Target, a DUF3576 domain-containing protein from Alphaproteobacteria: MIRLSRTAILATAILSLSACGGGRATSGALAPSQVTTIGVNSYLWRASLETLTFMGLTQTDSNGGVLVTDWYVNPQAPTERMKVTATILDQDLRADALRVSAVREVNQGGQWVSAPVKAATVQKLEDVILTRARDLRRTAITG

Starting binder, a 93-residue minibinder: MSEEERREERRERRFERAVKELDEIFKRAKAIYAKYRSSDEIREEMAKLYGQAAFRLITIYDEVGDPEVLDKAFEKIIKKYRKKMREFVKKIR

Here is the predicted structure of the unmutated complex.
Amino acid sequence: MIRLSRTAILATAILSLSACGGGRATSGALAPSQVTTIGVNSYLWRASLETLTFMGLTQTDSNGGVLVTDWYVNPQAPTERMKVTATILDQDLRADALRVSAVREVNQGGQWVSAPVKAATVQKLEDVILTRARDLRRTAITG
Amino acid sequence: MSEEERREERRERRFERAVKELDEIFKRAKAIYAKYRSSDEIREEMAKLYGQAAFRLITIYDEVGDPEVLDKAFEKIIKKYRKKMREFVKKIR
């Protein structure tokens, strides 16, 4: 499996082009390395982008199927922040083809300190992404 | 089946229903704005609203164990984001 980083191209195209209204979201991005065995399901990749983009994205490697968010501070819990990593492991749209992990920190006296992440948070985030991916596939019924 | 297992099943069903309602809101909004214009800016803003709503549902699911309290909290979140989506559609027309 080739896990070449195309994060800068994908992230740049998504972020920079939205200001122009150019319509060049990286969903149409080329496979620049061309020697890639794309081992990731395109619906899972798109669903992960759509679900997680609100957190800000720092790494988007579509060839390797890795997506990493920025630290996100929930307005309802401003002393906490979370960073999420989504990894797509397979070409098939299956539950075991998506792995989500998260890092959580809490602010204690001006310092961010590691805190546990509940398994339900990760499981529900995976469920939402899988549901979205299946919806995206279903709406492509003309294929 | 234990009472705790029954409670968790009710919580799961409420979560699934809430996500389905959220999906419906965004599908209908997508159909509306496609009539006016299609741009990456609009798609990105919709994705952000969807992700924020989904994350809020997940957070509430983690915090609330009582299925009836959870159901009411989900209804409030869905109503809030339905309103935000309606306001968003008005701005882009």

The site centered on a target helix bearing Thr121, Lys124, Leu125, Val128, Arg132 and Asp135. Beside it lay the target's Glu50 and a patch formed by Phe54, Tyr72, Asn74, Gln76 and Met82. The binder covered this surface with two helices, the first contributing residues such as Phe15 and Val19, the second Tyr50, Phe55 and Ile58. All structures and binding effects described here were computed, and none was measured. Each design was made by editing the best binder so far, called the parent, and was compared with it.

The first design was Glu44His + Arg56Leu + Ile58Asn. Glu44 had no stable partner, Arg56 hydrogen-bonded to target Gln76, and Ile58 rested against target Thr121, Lys124 and Leu125. The calculation strongly disfavored the combination and could not place the binder reliably. A polar asparagine may have suited the largely nonpolar seat of Ile58 poorly, and leucine could not supply the side-chain hydrogen bond of Arg56.

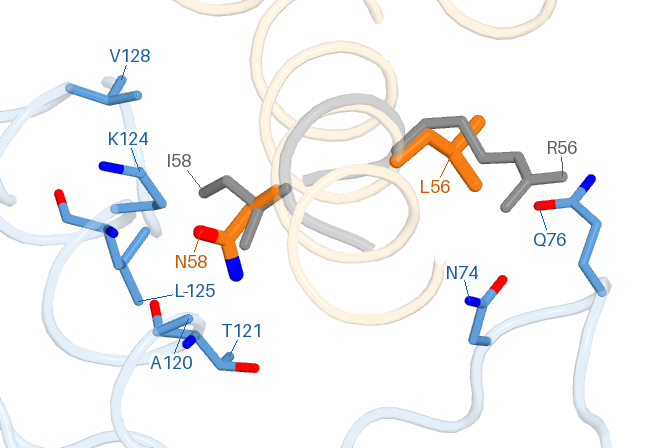
Ile58Asn and Arg56Leu overlaid on the parent's pose near target Gln76, Thr121, Lys124 and Leu125, with old side chains gray, new ones orange and target residues blue. The close-ups each come from a single predicted structure, whose polar contacts are dashed; the description keeps to bonds found in a majority of the models.

Arg56Asn + Ile58Leu + Tyr61Trp changed two of the same positions, along with a tyrosine that lay against target Lys124. This design ranked far worse. Asn56 hydrogen-bonded to target Asn74 instead of Gln76, Trp61 touched target Ala120 and Lys124, and Leu58 no longer reached target Leu125. Leucine has the same size as isoleucine but branches differently, so shape may have mattered, although any of the edits could have contributed.

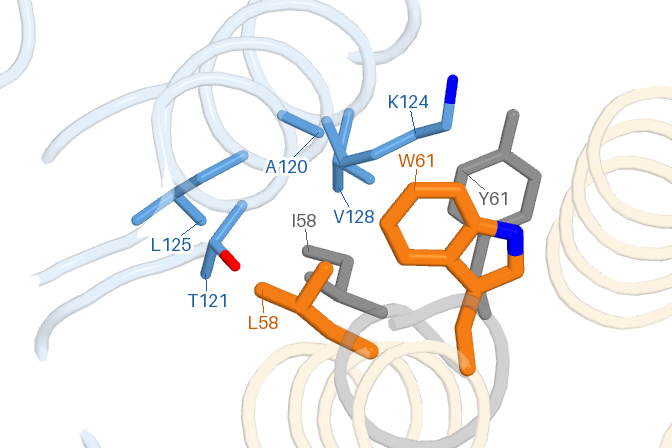
Ile58Leu and Tyr61Trp beside target Ala120, Thr121, Lys124 and Leu125.

Arg37Asp + Arg43Glu reversed two charges, one in a binder loop and one on the second helix. Neither arginine had a lasting contact with the target. The pair was predicted to be severely damaging, and no dependable binding pose emerged. The contacts did not explain this; the sizable shift toward negative charge was one possible cause.

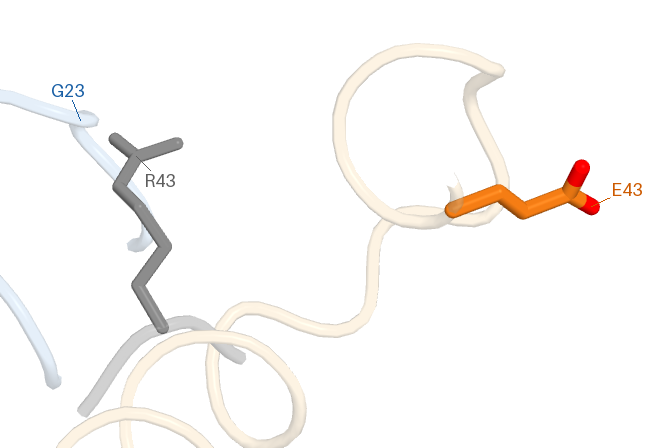
Arg43Glu superimposed on the parent's pose, with target Gly23.

Next came Lys27Phe + Ser38Pro + Asp62Glu. Lys27 formed a salt bridge with target Asp135 but sat near the similarly charged target Arg138. Ser38 lay in the loop, without a partner, while Asp62 contacted target Lys118 and hydrogen-bonded to target Thr121. The calculation favored this design, and it became the parent. Glu62 now hydrogen-bonded to both the side chain and backbone of Thr121, plausibly helped by its extra length. Phe27 only grazed target Thr139, Pro38 stayed clear, and binder Tyr50 lost contact with target Val128. The gain could not be assigned to one edit.

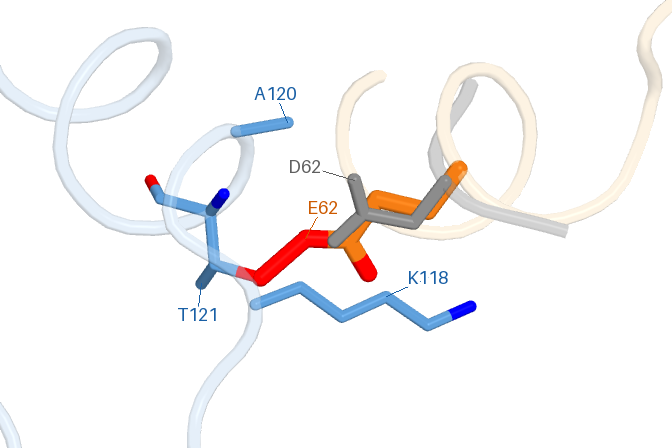
Asp62Glu with target Lys118, Ala120 and Thr121.

In Glu12Asp + Lys30Ala + Tyr61Leu, the edited residues were a salt-bridge partner of target Lys124, a salt-bridge partner of target Glu50, and the tyrosine against Lys124. The result was computed to be unfavorable. Asp12 kept its bridge and Leu61 still touched Lys124, but Ala30 reached nothing, and binder Glu62 lost its hydrogen bond to the backbone of target Thr121. These polar losses may have outweighed the return of binder Tyr50 to target Val128.

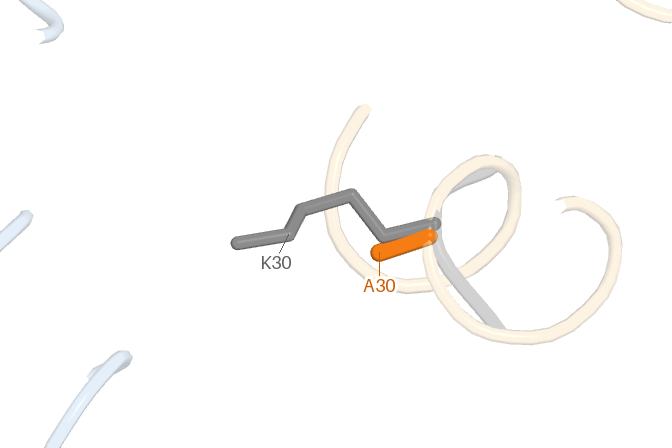
Lys30Ala with the parent laid onto the new pose and no target residue near enough to be drawn.

Glu12His + Glu44Asp + Arg56Ala again altered the bridge to target Lys124, together with a glancing contact from Glu44 to target Thr53 and the contact from Arg56 to target Gln76. It ranked much worse than the parent. His12 offered Lys124 only a hydrogen bond, Asp44 and Ala56 had no steady partners, and binder Val19 came away from target Val128. Giving up a charge pair and the long arginine together probably loosened the interface.

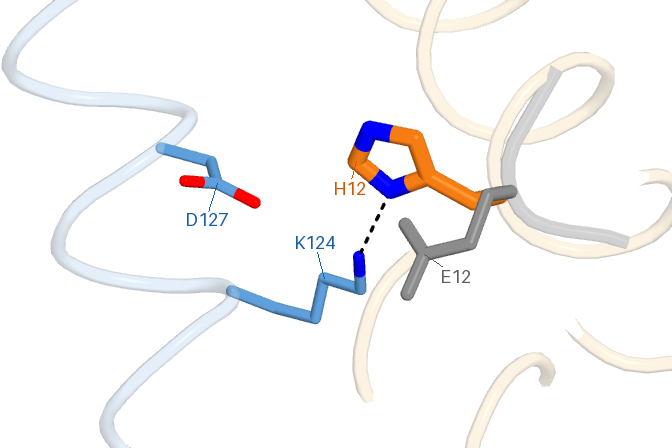
Glu12His near target Lys124 and Asp127.

Phe26Trp + Ile58Trp enlarged two interface residues: Phe26, which lay against target Glu50 and Arg132, and Ile58, seated on target Thr121, Lys124 and Leu125. The edits were predicted to be highly damaging, leaving the binder's position uncertain. One or both of these spaces may have been too tight for tryptophan's double ring.

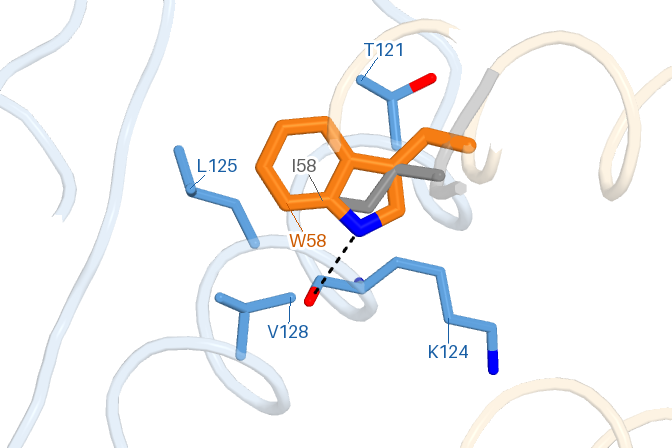
Ile58Trp among target Thr121, Lys124, Leu125 and Val128.

Phe26Tyr + Gln52Arg added a hydroxyl to the ring beside target Glu50 and Arg132 and lengthened a side chain resting on target Phe54. This pair was predicted to be advantageous and was carried forward as the new parent. Both residues kept their partners, while binder Asp23 gained a salt bridge to target Arg132 and closer contact with target Asp135. Tyrosine may have suited its charged neighbors, and arginine can lie favorably against an aromatic ring, but their contributions were not separated.

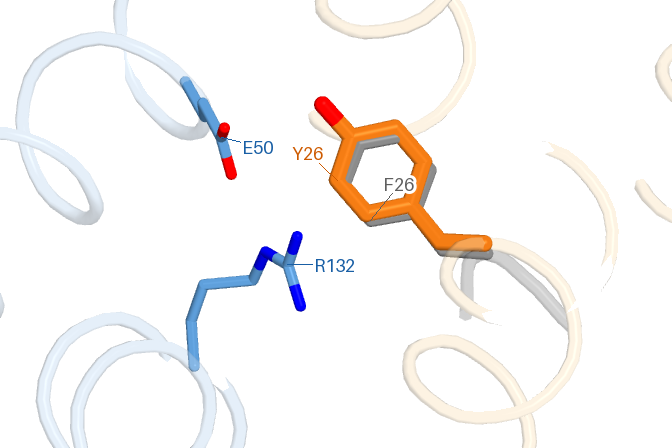
Phe26Tyr beside target Glu50 and Arg132.

Tyr26Trp + Ile58Leu revisited the ring next to target Glu50 and Arg132 and the isoleucine on target Thr121, Lys124 and Leu125. The calculation disfavored it by a wide margin. Both new residues retained those partners, and binder Tyr50 regained target Val128. However, binder Lys30 lost its bridge to target Glu50 and binder Arg56 left target Gln76. Touching the same residues evidently did not guarantee the same fit, and altered shapes may have disturbed neighboring contacts.

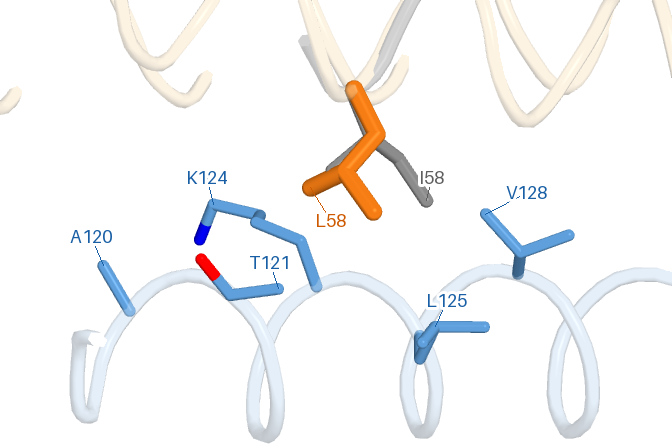
Ile58Leu against target Thr121, Lys124, Leu125 and Val128.

The following design was Phe15Leu + Ala47Tyr + Phe55Ala. Phe15 covered target Lys124 and Val128, Ala47 sat against target Glu50, and Phe55 nestled among target Phe54, Tyr72, Asn74 and Met82. It ranked far worse, and the binder adopted a different pose. Leu15 kept only Lys124 and Ala55 only Phe54, whereas Tyr47 reached target Glu50, Thr51 and Arg132, hydrogen-bonding to Thr51. Removing two aromatic anchors while adding bulk at a close approach probably undermined the original arrangement.

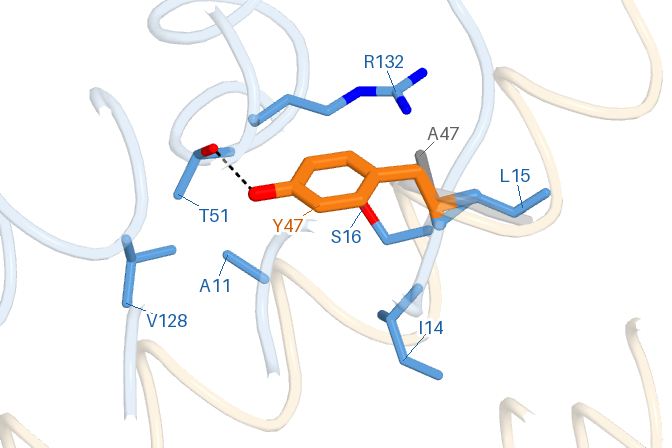
Ala47Tyr near target Thr51, Val128 and Arg132, with the parent laid onto the new pose.

Tyr50Asp + Arg52Val + Tyr61Gln replaced binder residues lying on target Thr51 and Arg132, on target Phe54, and on target Lys124, respectively. The outcome was computed to be very unfavorable. Asp50 formed a salt bridge with Arg132 and Val52 still met Phe54, but Gln61 hardly reached Lys124. The pose shifted, weakening the hold of binder Glu62 on target Thr121 and parting binder Lys48 from target Thr53. A new charge pair apparently could not make up for the surface lost with the larger side chains.

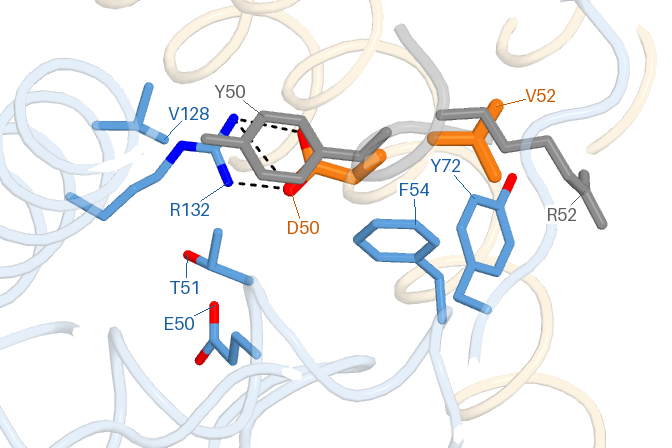
Tyr50Asp and Arg52Val with target Thr51, Phe54 and Arg132.

Lys20Ala + Tyr26Phe + Phe55Asp removed a lysine with no regular partner, restored the original ring beside target Glu50 and Arg132, and changed the residue in the patch around target Phe54 and Met82. This design was strongly disfavored, with no reliable pose. Because Phe26 had worked in earlier parents, the likeliest cause was Asp55, which replaced a ring with a charge in an aromatic, largely nonpolar setting.

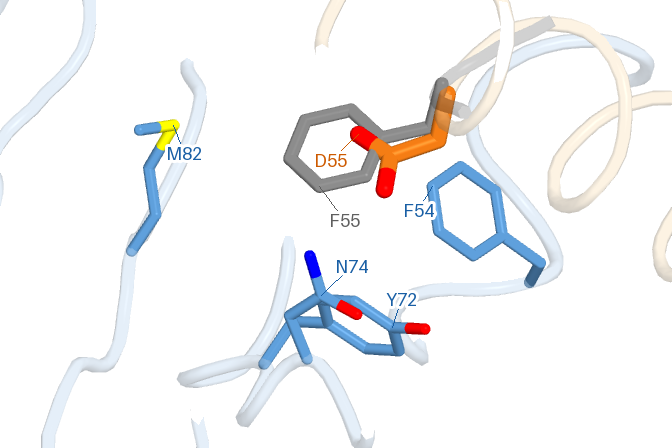
Phe55Asp overlaid on the parent's pose among target Phe54, Tyr72, Asn74 and Met82.

Ala54Tyr + Arg56Gln involved a small binder residue facing target Val128 and the arginine on target Gln76. A large loss in binding was predicted. Tyr54 touched Val128 and hydrogen-bonded to the backbone of target Lys124, while Gln56 moved to target Asn74. The pose shifted and binder Arg43 gained a bridge to target Glu50, but binder Phe15 and Val19 both left Val128. The tyrosine may have acted as a wedge, lifting the first helix away.

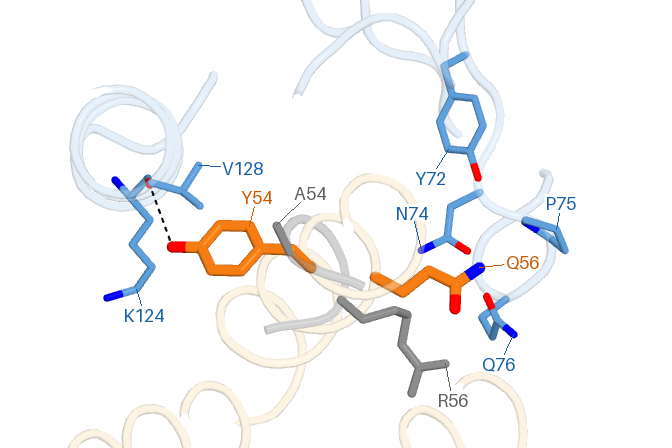
Ala54Tyr and Arg56Gln near target Asn74, Gln76, Lys124 and Val128.

Arg43Glu + Glu63Lys made opposite charge reversals at two positions without steady target contacts. They were predicted to be tolerated, with essentially no change, and the parent was kept. Glu43 formed a salt bridge with target Arg46 but also approached the negative target Glu50, effects that may have canceled. Lys63 found no partner. Binder Arg56 lost target Gln76, suggesting that this contact alone was not essential.

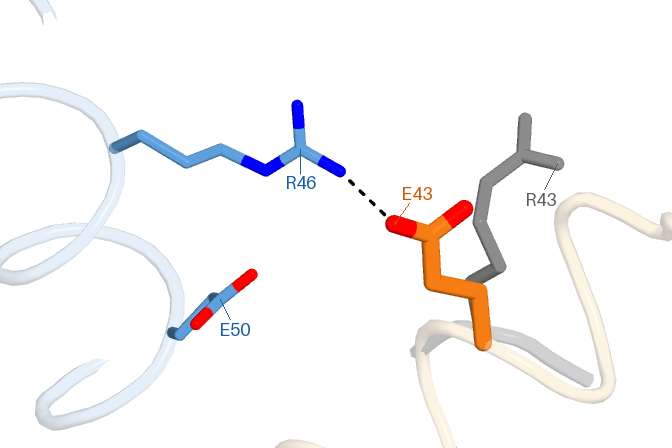
Arg43Glu near target Arg46 and Glu50.

Phe27Tyr + Lys48Ile + Ile58Glu altered contacts with target Thr139, with target Thr53 and Phe54, and with target Thr121, Lys124 and Leu125, in that order. The design ranked far below the parent and could not be positioned with confidence. Although glutamate might in principle pair with Lys124, burying its charge against Leu125 was probably costly.

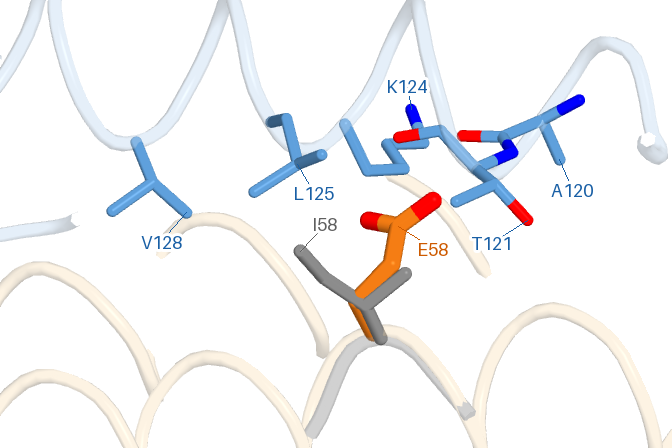
Ile58Glu superimposed on the parent's pose near target Thr121, Lys124 and Leu125.

Phe27Lys + Ile58Glu returned the residue on target Thr139 to its starting identity and again put an acid in the isoleucine's seat. This too was computed to be highly unfavorable, and the pose remained unresolved. Since Lys27 had been compatible with the starting interface, suspicion fell mainly on Glu58.

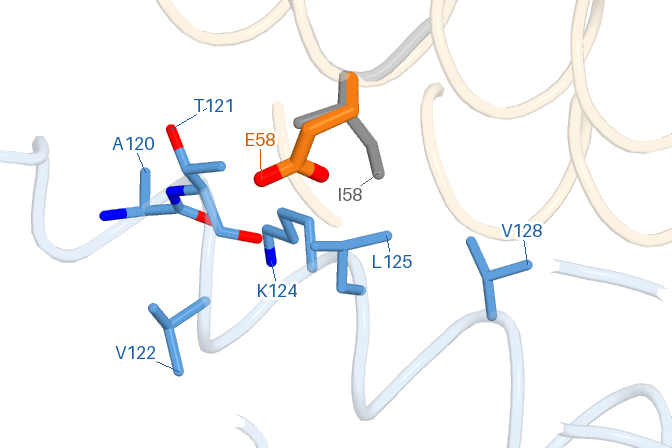
Ile58Glu laid onto the parent's pose, with target Thr121, Lys124, Leu125 and Val128.

Arg37Asp + Glu44Asp + Glu63Lys changed two residues lacking stable partners and shortened the glutamate on target Thr53. It ranked about level with the parent, which stayed in place. Asp44 hydrogen-bonded to Thr53, while Asp37 and Lys63 remained unengaged. Arg37Asp and Arg43Glu had thus each been tolerated alongside Glu63Lys, though not together in the starting binder. Preserved net charge might explain this, but the parent also differed.

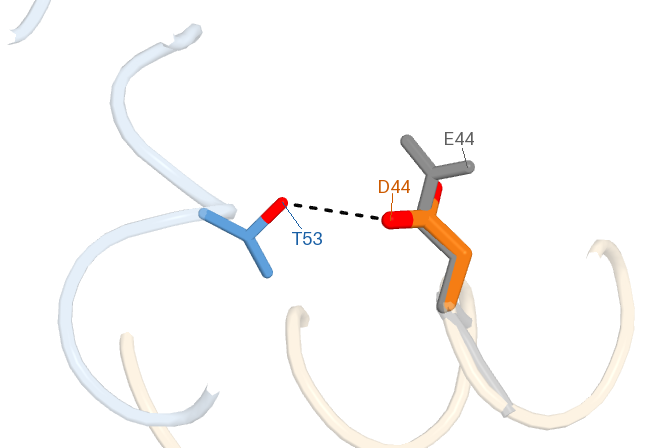
Glu44Asp beside target Thr53.

The best design overall carried Phe26Tyr + Lys27Phe + Ser38Pro + Gln52Arg + Asp62Glu. It ranked better than the starting binder, and its interface was predicted with confidence.

Final binder: MSEEERREERRERRFERAVKELDEIYFRAKAIYAKYRPSDEIREEMAKLYGRAAFRLITIYEEVGDPEVLDKAFEKIIKKYRKKMREFVKKIR

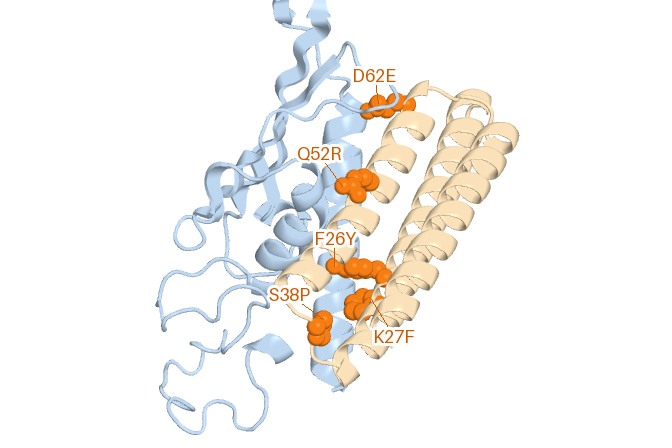
The final complex, with the target pale blue, the binder pale orange and side chains that differ from the start as orange spheres.

For this target, the predictions favored a closely fitted nonpolar center. That meant binder Ile58 on target Thr121, Lys124 and Leu125, an aromatic Phe55 in the patch around target Phe54, and Phe15, Val19 and a small Ala54 around target Val128. Every design replacing Ile58 or Phe55 ranked far worse, although each carried other edits too.

Around that center, the predictions favored binder Tyr26 and Tyr50 against target Arg132, Tyr61 on target Lys124, and long side chains at 52 and 56, both arginine in the best design. The preferred polar contacts were Glu62 with target Thr121, Lys30 with target Glu50, and Asp23 with target Arg132. Binder positions 37, 43, 44 and 63 appeared more forgiving when net charge was preserved. The calculations argued against charges at 55 or 58, tryptophan at 26 or 58, bulky rings at 47 or 54, and trading broad aromatic contact for an isolated salt bridge.